# Side-chain edits in a nanobody designed against a DUF4276 protein

The starting design is a 123-residue nanobody (VHH) that settles into no reliable position on its target, a DUF4276 family protein from Acidithiobacillus. All structures and changes in binding described here come from computation, not from measurement.

Target sequence: MNIYLVVEGEKTETLVYNKWIGYTNNSLRVVRSISDVSVNNVYMIVGNGWPCYLDRIKAAVEDVCTKTDAHGLQLFSRLVVAVDTETVTVEEKTAEITKTVTEALNGSHMAFDLHVVAQHFCIEAWFLGNKNLVLHTQLALSKEDIKNYNVSKLDPELLCVPSNSSVGSKAQYAEKYLARLIKDKFPKSSYSKNDPGPILHEKYYKSIVSRFNNAGHIQSFGSFIKAFT

Starting nanobody: QVQLVESGGGLVQAGGSLRLSCAASGATFSIESITWFRQAPGKEREFVAAVGLKTDLITYLPSVKGRFTISRDNAKNTVYLQMSSLKPEDTAVYYCGGSTAAYSGRAEFIDYWGQGTQVTVSS

Residues are numbered sequentially along each chain, not by an antibody scheme. Each mutant is made from the best design so far and compared with it.

## 1. Positions 55 and 100

The binder receives T to V at position 55, in CDR2, and T to Q at position 100, in CDR3. Neither threonine has contacts that can be assigned. The mutant ranks about level with the start, and both edits are dropped. Its placement is also uncertain, so the structure says little about either edit.

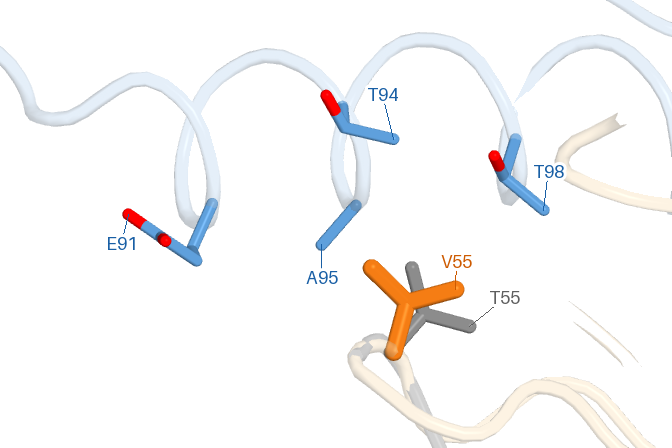
T to V at binder position 55 with target E91, T94, A95 and T98; in the close-ups, the old side chain is gray, the new one orange and target residues blue. In every panel, a dashed line is a polar contact in that particular model; the discussion ignores those that don't recur across predictions.

## 2. Position 105

G to R at position 105 puts a long, positively charged side chain into CDR3, replacing a glycine with no defined partner. This mutant ranks lower, and the starting design stays. The nanobody still lacks a dependable pose, so no contact accounts for the decline.

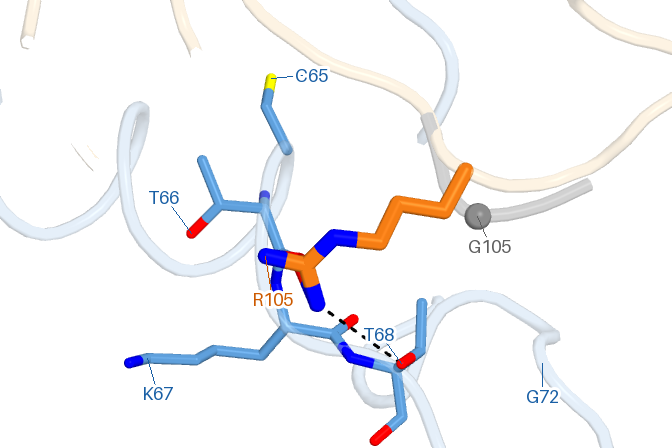
G to R at binder position 105, with the old binder laid onto the new pose beside target C65, T66, K67, T68 and G72.

## 3. Position 57

In CDR2, L to G at position 57 removes a hydrophobic side chain whose contacts are unknown. The edit is predicted to impair binding and is discarded. With the pose still unresolved, a loss of useful nonpolar surface is only a guess at the cause.

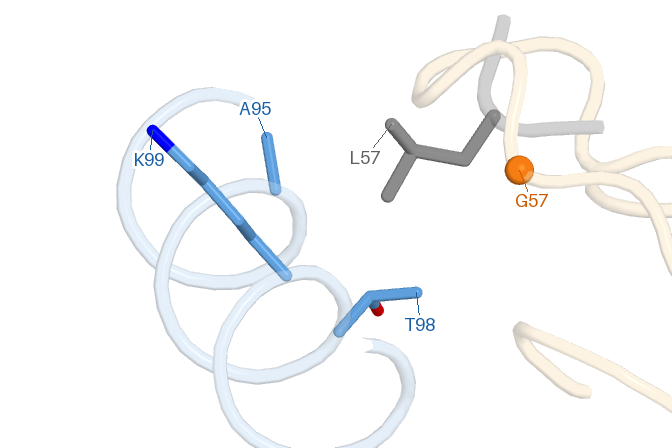
L to G at binder position 57, shown with target A95, T98 and K99.

## 4. Positions 57, 103 and 105

This mutant combines L to F at position 57 in CDR2 with Y to L at position 103 and G to S at position 105 in CDR3. None of the old residues has an established partner. It ranks far higher and becomes the best design so far.

The nanobody now adopts a well-defined pose. Its F57 lies against A95, T98 and K99 on a target helix. Binder L103 rests on target M110 and forms a main-chain hydrogen bond with the backbone of strand residue L114. Binder S105 hydrogen-bonds to the backbone of target M110 and F112, while its own backbone bonds to target D113. A broad ring on the helix and a small hydroxyl beside exposed backbone plausibly anchor both loops, but no single edit can be credited.

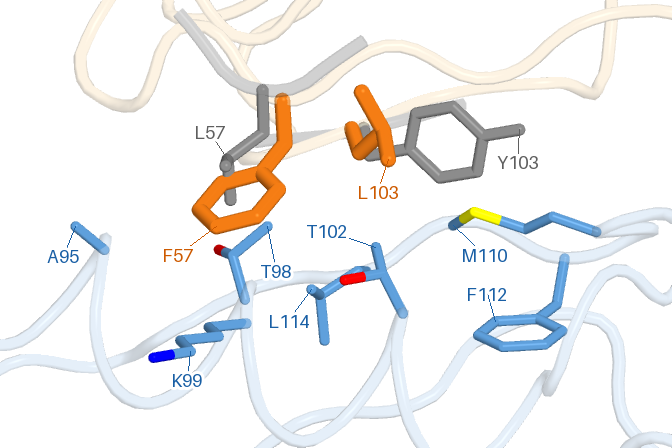
Y to L at binder position 103 and L to F at position 57, with target A95, T98, K99, M110, F112 and L114.

## 5. Position 55

T to V at position 55 exchanges a hydroxyl for a methyl group in a CDR2 residue that touches target T94 and A95. The mutant underperforms by a wide margin in silico, so threonine stays. V55 meets the same helix residues, but binder F57 loses contact with target K99. CDR2 may shift on the helix, although so small a difference hardly explains the size of the drop.

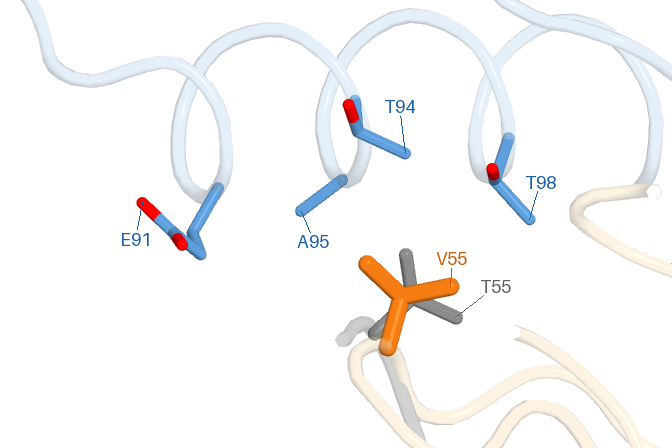
T to V at binder position 55, alongside target E91, T94, A95 and T98.

## 6. Position 109

F to R at position 109 replaces a CDR3 ring that sits against target M1, S77, R78 and D113. The edit is predicted to impair binding severely and is not kept. The nanobody can no longer be placed reliably. Arginine probably fails to reproduce the ring's packing, and it would bring a positive charge close to target R78.

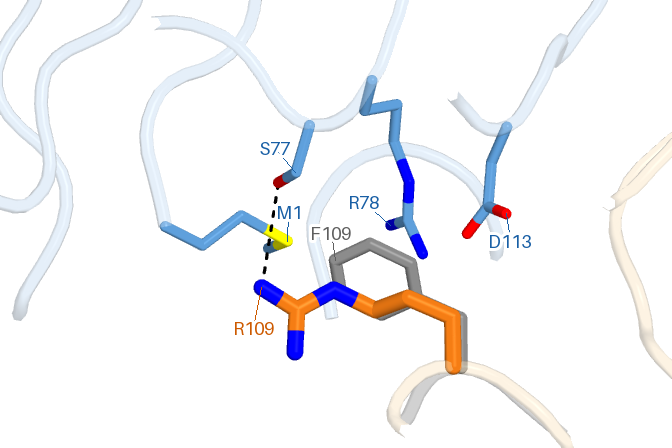
F to R at binder position 109, with target M1, S77, R78 and D113.

## 7. Positions 99 and 101

CDR3 receives S to Q at position 99 and A to I at position 101. Binder S99 only grazes target D113, whereas A101 fits against target D113 and H115. The pair ranks far lower, and neither edit is carried forward. No clear pose survives. Both side chains grow, which may crowd the loop away from the target strand, but their effects cannot be separated here.

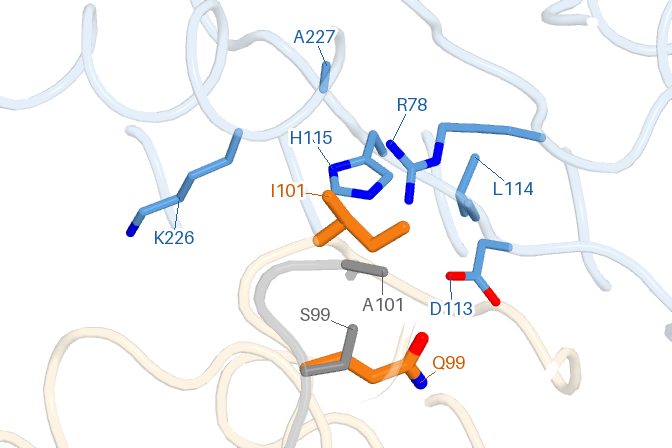
A to I at binder position 101 and S to Q at position 99, laid onto the earlier design's pose with target R78, D113, L114, H115, K226 and A227.

## 8. Position 106

The edit is R to L at position 106, in CDR3. The arginine lies along target S77, A111 and F112 and hydrogen-bonds to the A111 backbone. Leucine underperforms in silico, and R106 is retained.

L106 keeps the same packing partners, but its side chain cannot donate a hydrogen bond. Target D113 also loses its contact with binder A101 and its bond to the binder S105 backbone. The polar end of arginine therefore seems to help hold this stretch of CDR3 in place.

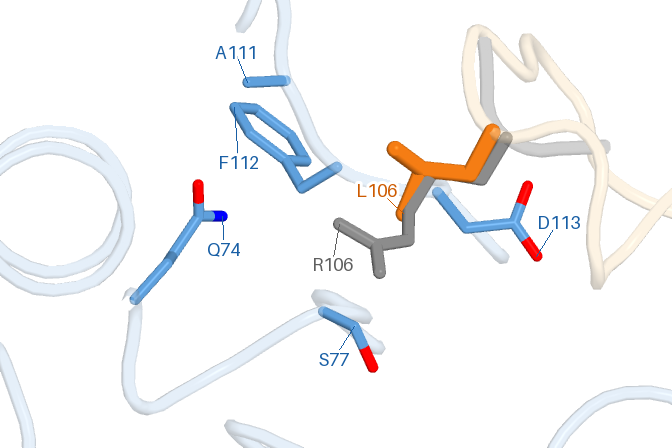
R to L at binder position 106, near target Q74, S77, A111, F112 and D113.

## 9. Position 101

A to L at position 101 enlarges the CDR3 side chain that touches target D113 and H115. Predicted binding is greatly impaired, so alanine remains. The mutant has no trustworthy pose. Like the earlier mutant carrying isoleucine here, it suggests that there is little room against the strand, and this time the edit stands alone.

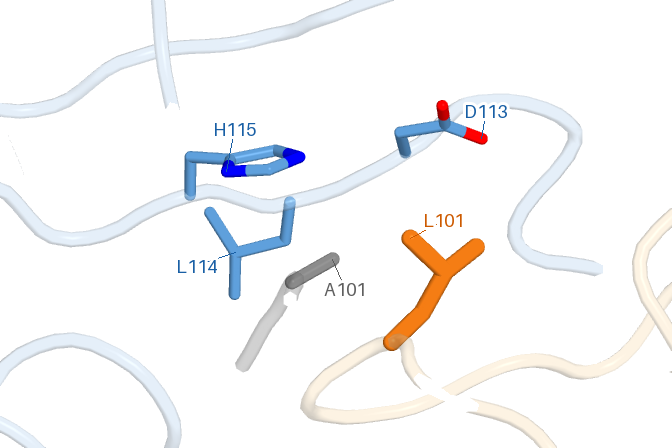
A to L at binder position 101, with target D113, L114 and H115.

## 10. Position 106

R to F at position 106 puts an aromatic ring in place of the arginine that contacts target S77, A111 and F112 and bonds to the A111 backbone. The mutant ranks far lower and is set aside. Its position on the target becomes uncertain. Like leucine, phenylalanine lacks a side-chain donor, and its rigid ring may also be harder to fit against these target loops.

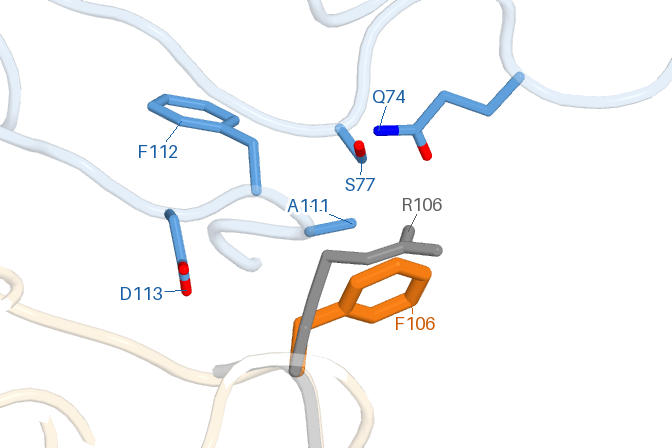
R to F at binder position 106, shown with target Q74, S77, A111, F112 and D113.

## 11. Position 32

E to D at position 32 shortens an acidic CDR1 residue that has no consistent contact with the target. The edit is predicted to improve binding and joins the best design so far. D32 forms a salt bridge with K226 on a target helix, while binder K54 moves out of contact with target E91. Since the charge is unchanged, the gain probably reflects geometry, with the shorter, less flexible side chain holding its carboxylate where the target lysine can reach it.

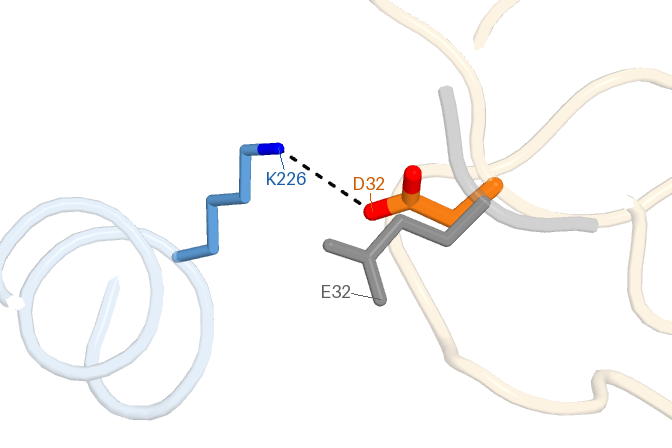
E to D at binder position 32, with target K226.

## 12. Position 102

A to V at position 102 adds bulk to a CDR3 residue that touches target L114 and shares a backbone hydrogen bond with it. The mutant outperforms the best design so far in silico and takes its place.

V102 preserves both interactions and also reaches target T94 and T98 on the helix and H115 and V116 on the strand. Binder T55 loses contact with target A95, as does binder L103 with target T98. The branched side chain appears to fill space between helix and strand, outweighing those losses, and valine generally suits an extended backbone.

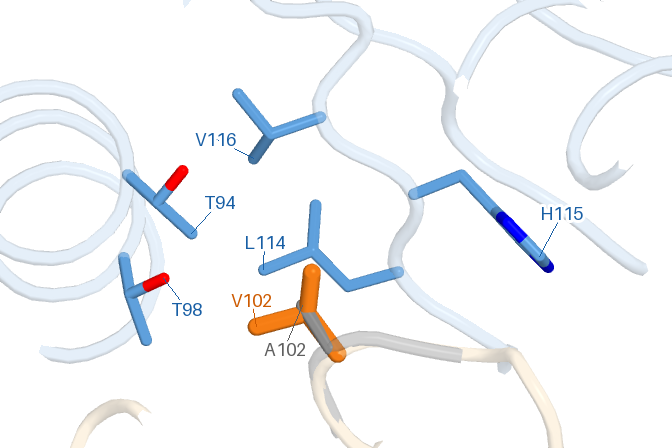
A to V at binder position 102, among target T94, T98, L114, H115 and V116.

## 13. Positions 55 and 58

CDR2 receives T to V at position 55 and I to T at position 58. Binder T55 now touches only target T94, and I58 has no lasting target contact. The combination ranks higher, and both edits are carried forward.

V55 contacts target T94 and A95, while T58 finds no steady partner. Regaining A95 may help, yet the same valine edit ranks far lower in mutant 5, where threonine already reaches A95. Its effect may depend on the intervening edits, or the gain may come from T58; the contacts do not settle this.

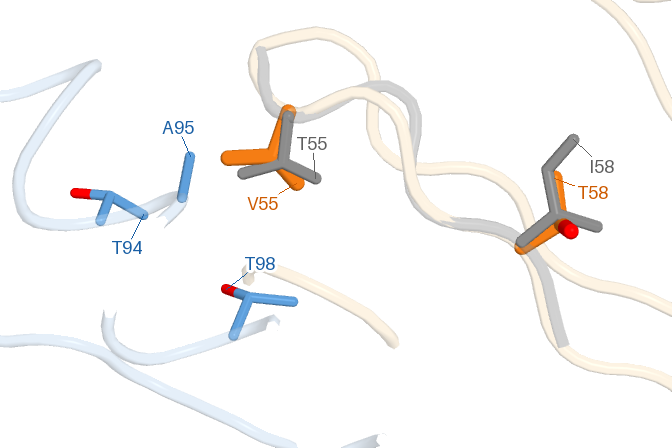
T to V at binder position 55 and I to T at position 58, with target T94, A95 and T98.

## 14. Positions 55, 57 and 103

The edits are V to T at position 55, F to L at position 57 and L to Y at position 103, each restoring a starting residue. In CDR2, V55 touches target T94 and A95, and F57 covers target A95, T98 and K99. In CDR3, L103 rests on target M110 and pairs with the L114 backbone. The mutant underperforms heavily in silico, and none of the edits is kept.

T55 keeps the valine's partners, and Y103 keeps the leucine's while adding a hydrogen bond to the target M110 backbone. L57, however, reaches only target T98. Binder P62 and V102 lose target H109 and H115, respectively, and binder S105 loses its bond to the target F112 backbone. Reduced coverage of the helix and a disturbed CDR3 are plausible causes, though no one edit is isolated.

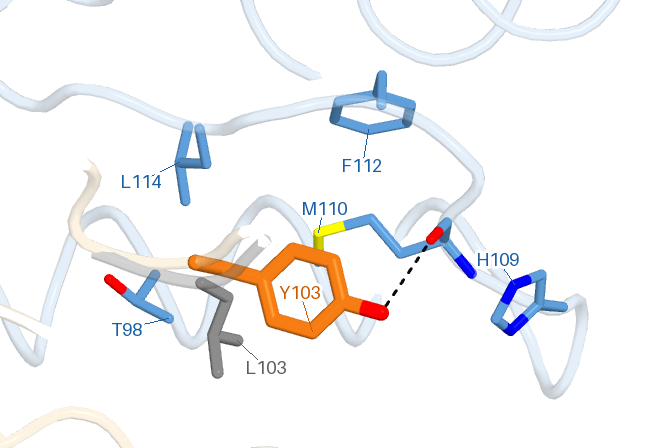
L to Y at binder position 103, with target T98, H109, M110, F112 and L114.

## 15. Position 106

R to L at position 106 is made again, now in a design where the arginine hydrogen-bonds to target Q74 as well as the A111 backbone and lies against target S77, A111 and F112. The mutant ranks lower, so arginine stays. L106 retains the packing but makes neither hydrogen bond. As with the other edits here, nonpolar bulk seems an incomplete substitute for a flexible donor.

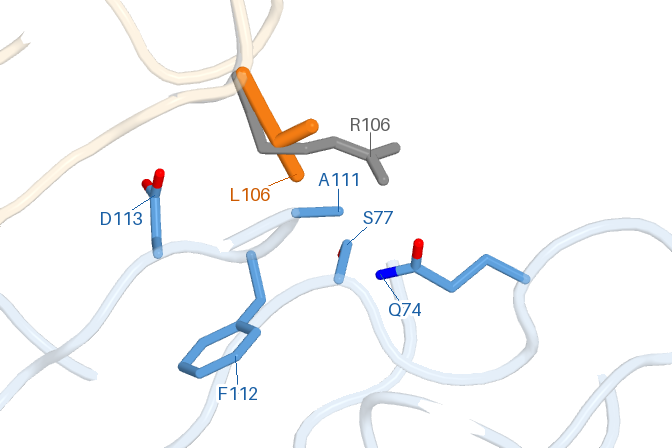
R to L at binder position 106, alongside target Q74, S77, A111, F112 and D113.

## The final design and what the predictions favor

The best design overall is mutant 13, which ranks far higher than the start and has a confidently predicted interface. It differs from the start by carrying D32, V55, F57, T58, V102, L103 and S105.

Final nanobody: QVQLVESGGGLVQAGGSLRLSCAASGATFSIDSITWFRQAPGKEREFVAAVGLKVDFTTYLPSVKGRFTISRDNAKNTVYLQMSSLKPEDTAVYYCGGSTAVLSSRAEFIDYWGQGTQVTVSS

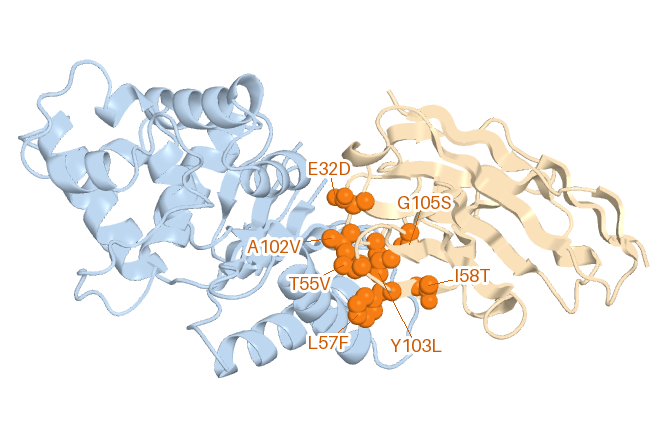
The whole final complex, with the target pale blue, the binder pale orange and side chains that differ from the start as orange spheres.

The predictions favor a CDR3 that follows the target loop and strand from M110 to V116, with binder positions 102 and 103 bonded backbone to backbone with target L114. Preferred size differs between neighbors: binder position 101 favors a small alanine, whereas 102 benefits from a valine reaching between strand and helix. Position 106 favors arginine, which both packs and donates hydrogen bonds, and 109 favors phenylalanine beside target M1 and R78.

Leucine at binder position 103, serine at 105 and an aromatic ring at 57 across the target helix are supported as a group. A short acidic side chain at 32 is favored opposite target K226. Valine at 55 is supported only together with T58 in the later design.

The predictions argue against bulky side chains at binder position 101, leucine or phenylalanine at 106, and arginine at 109.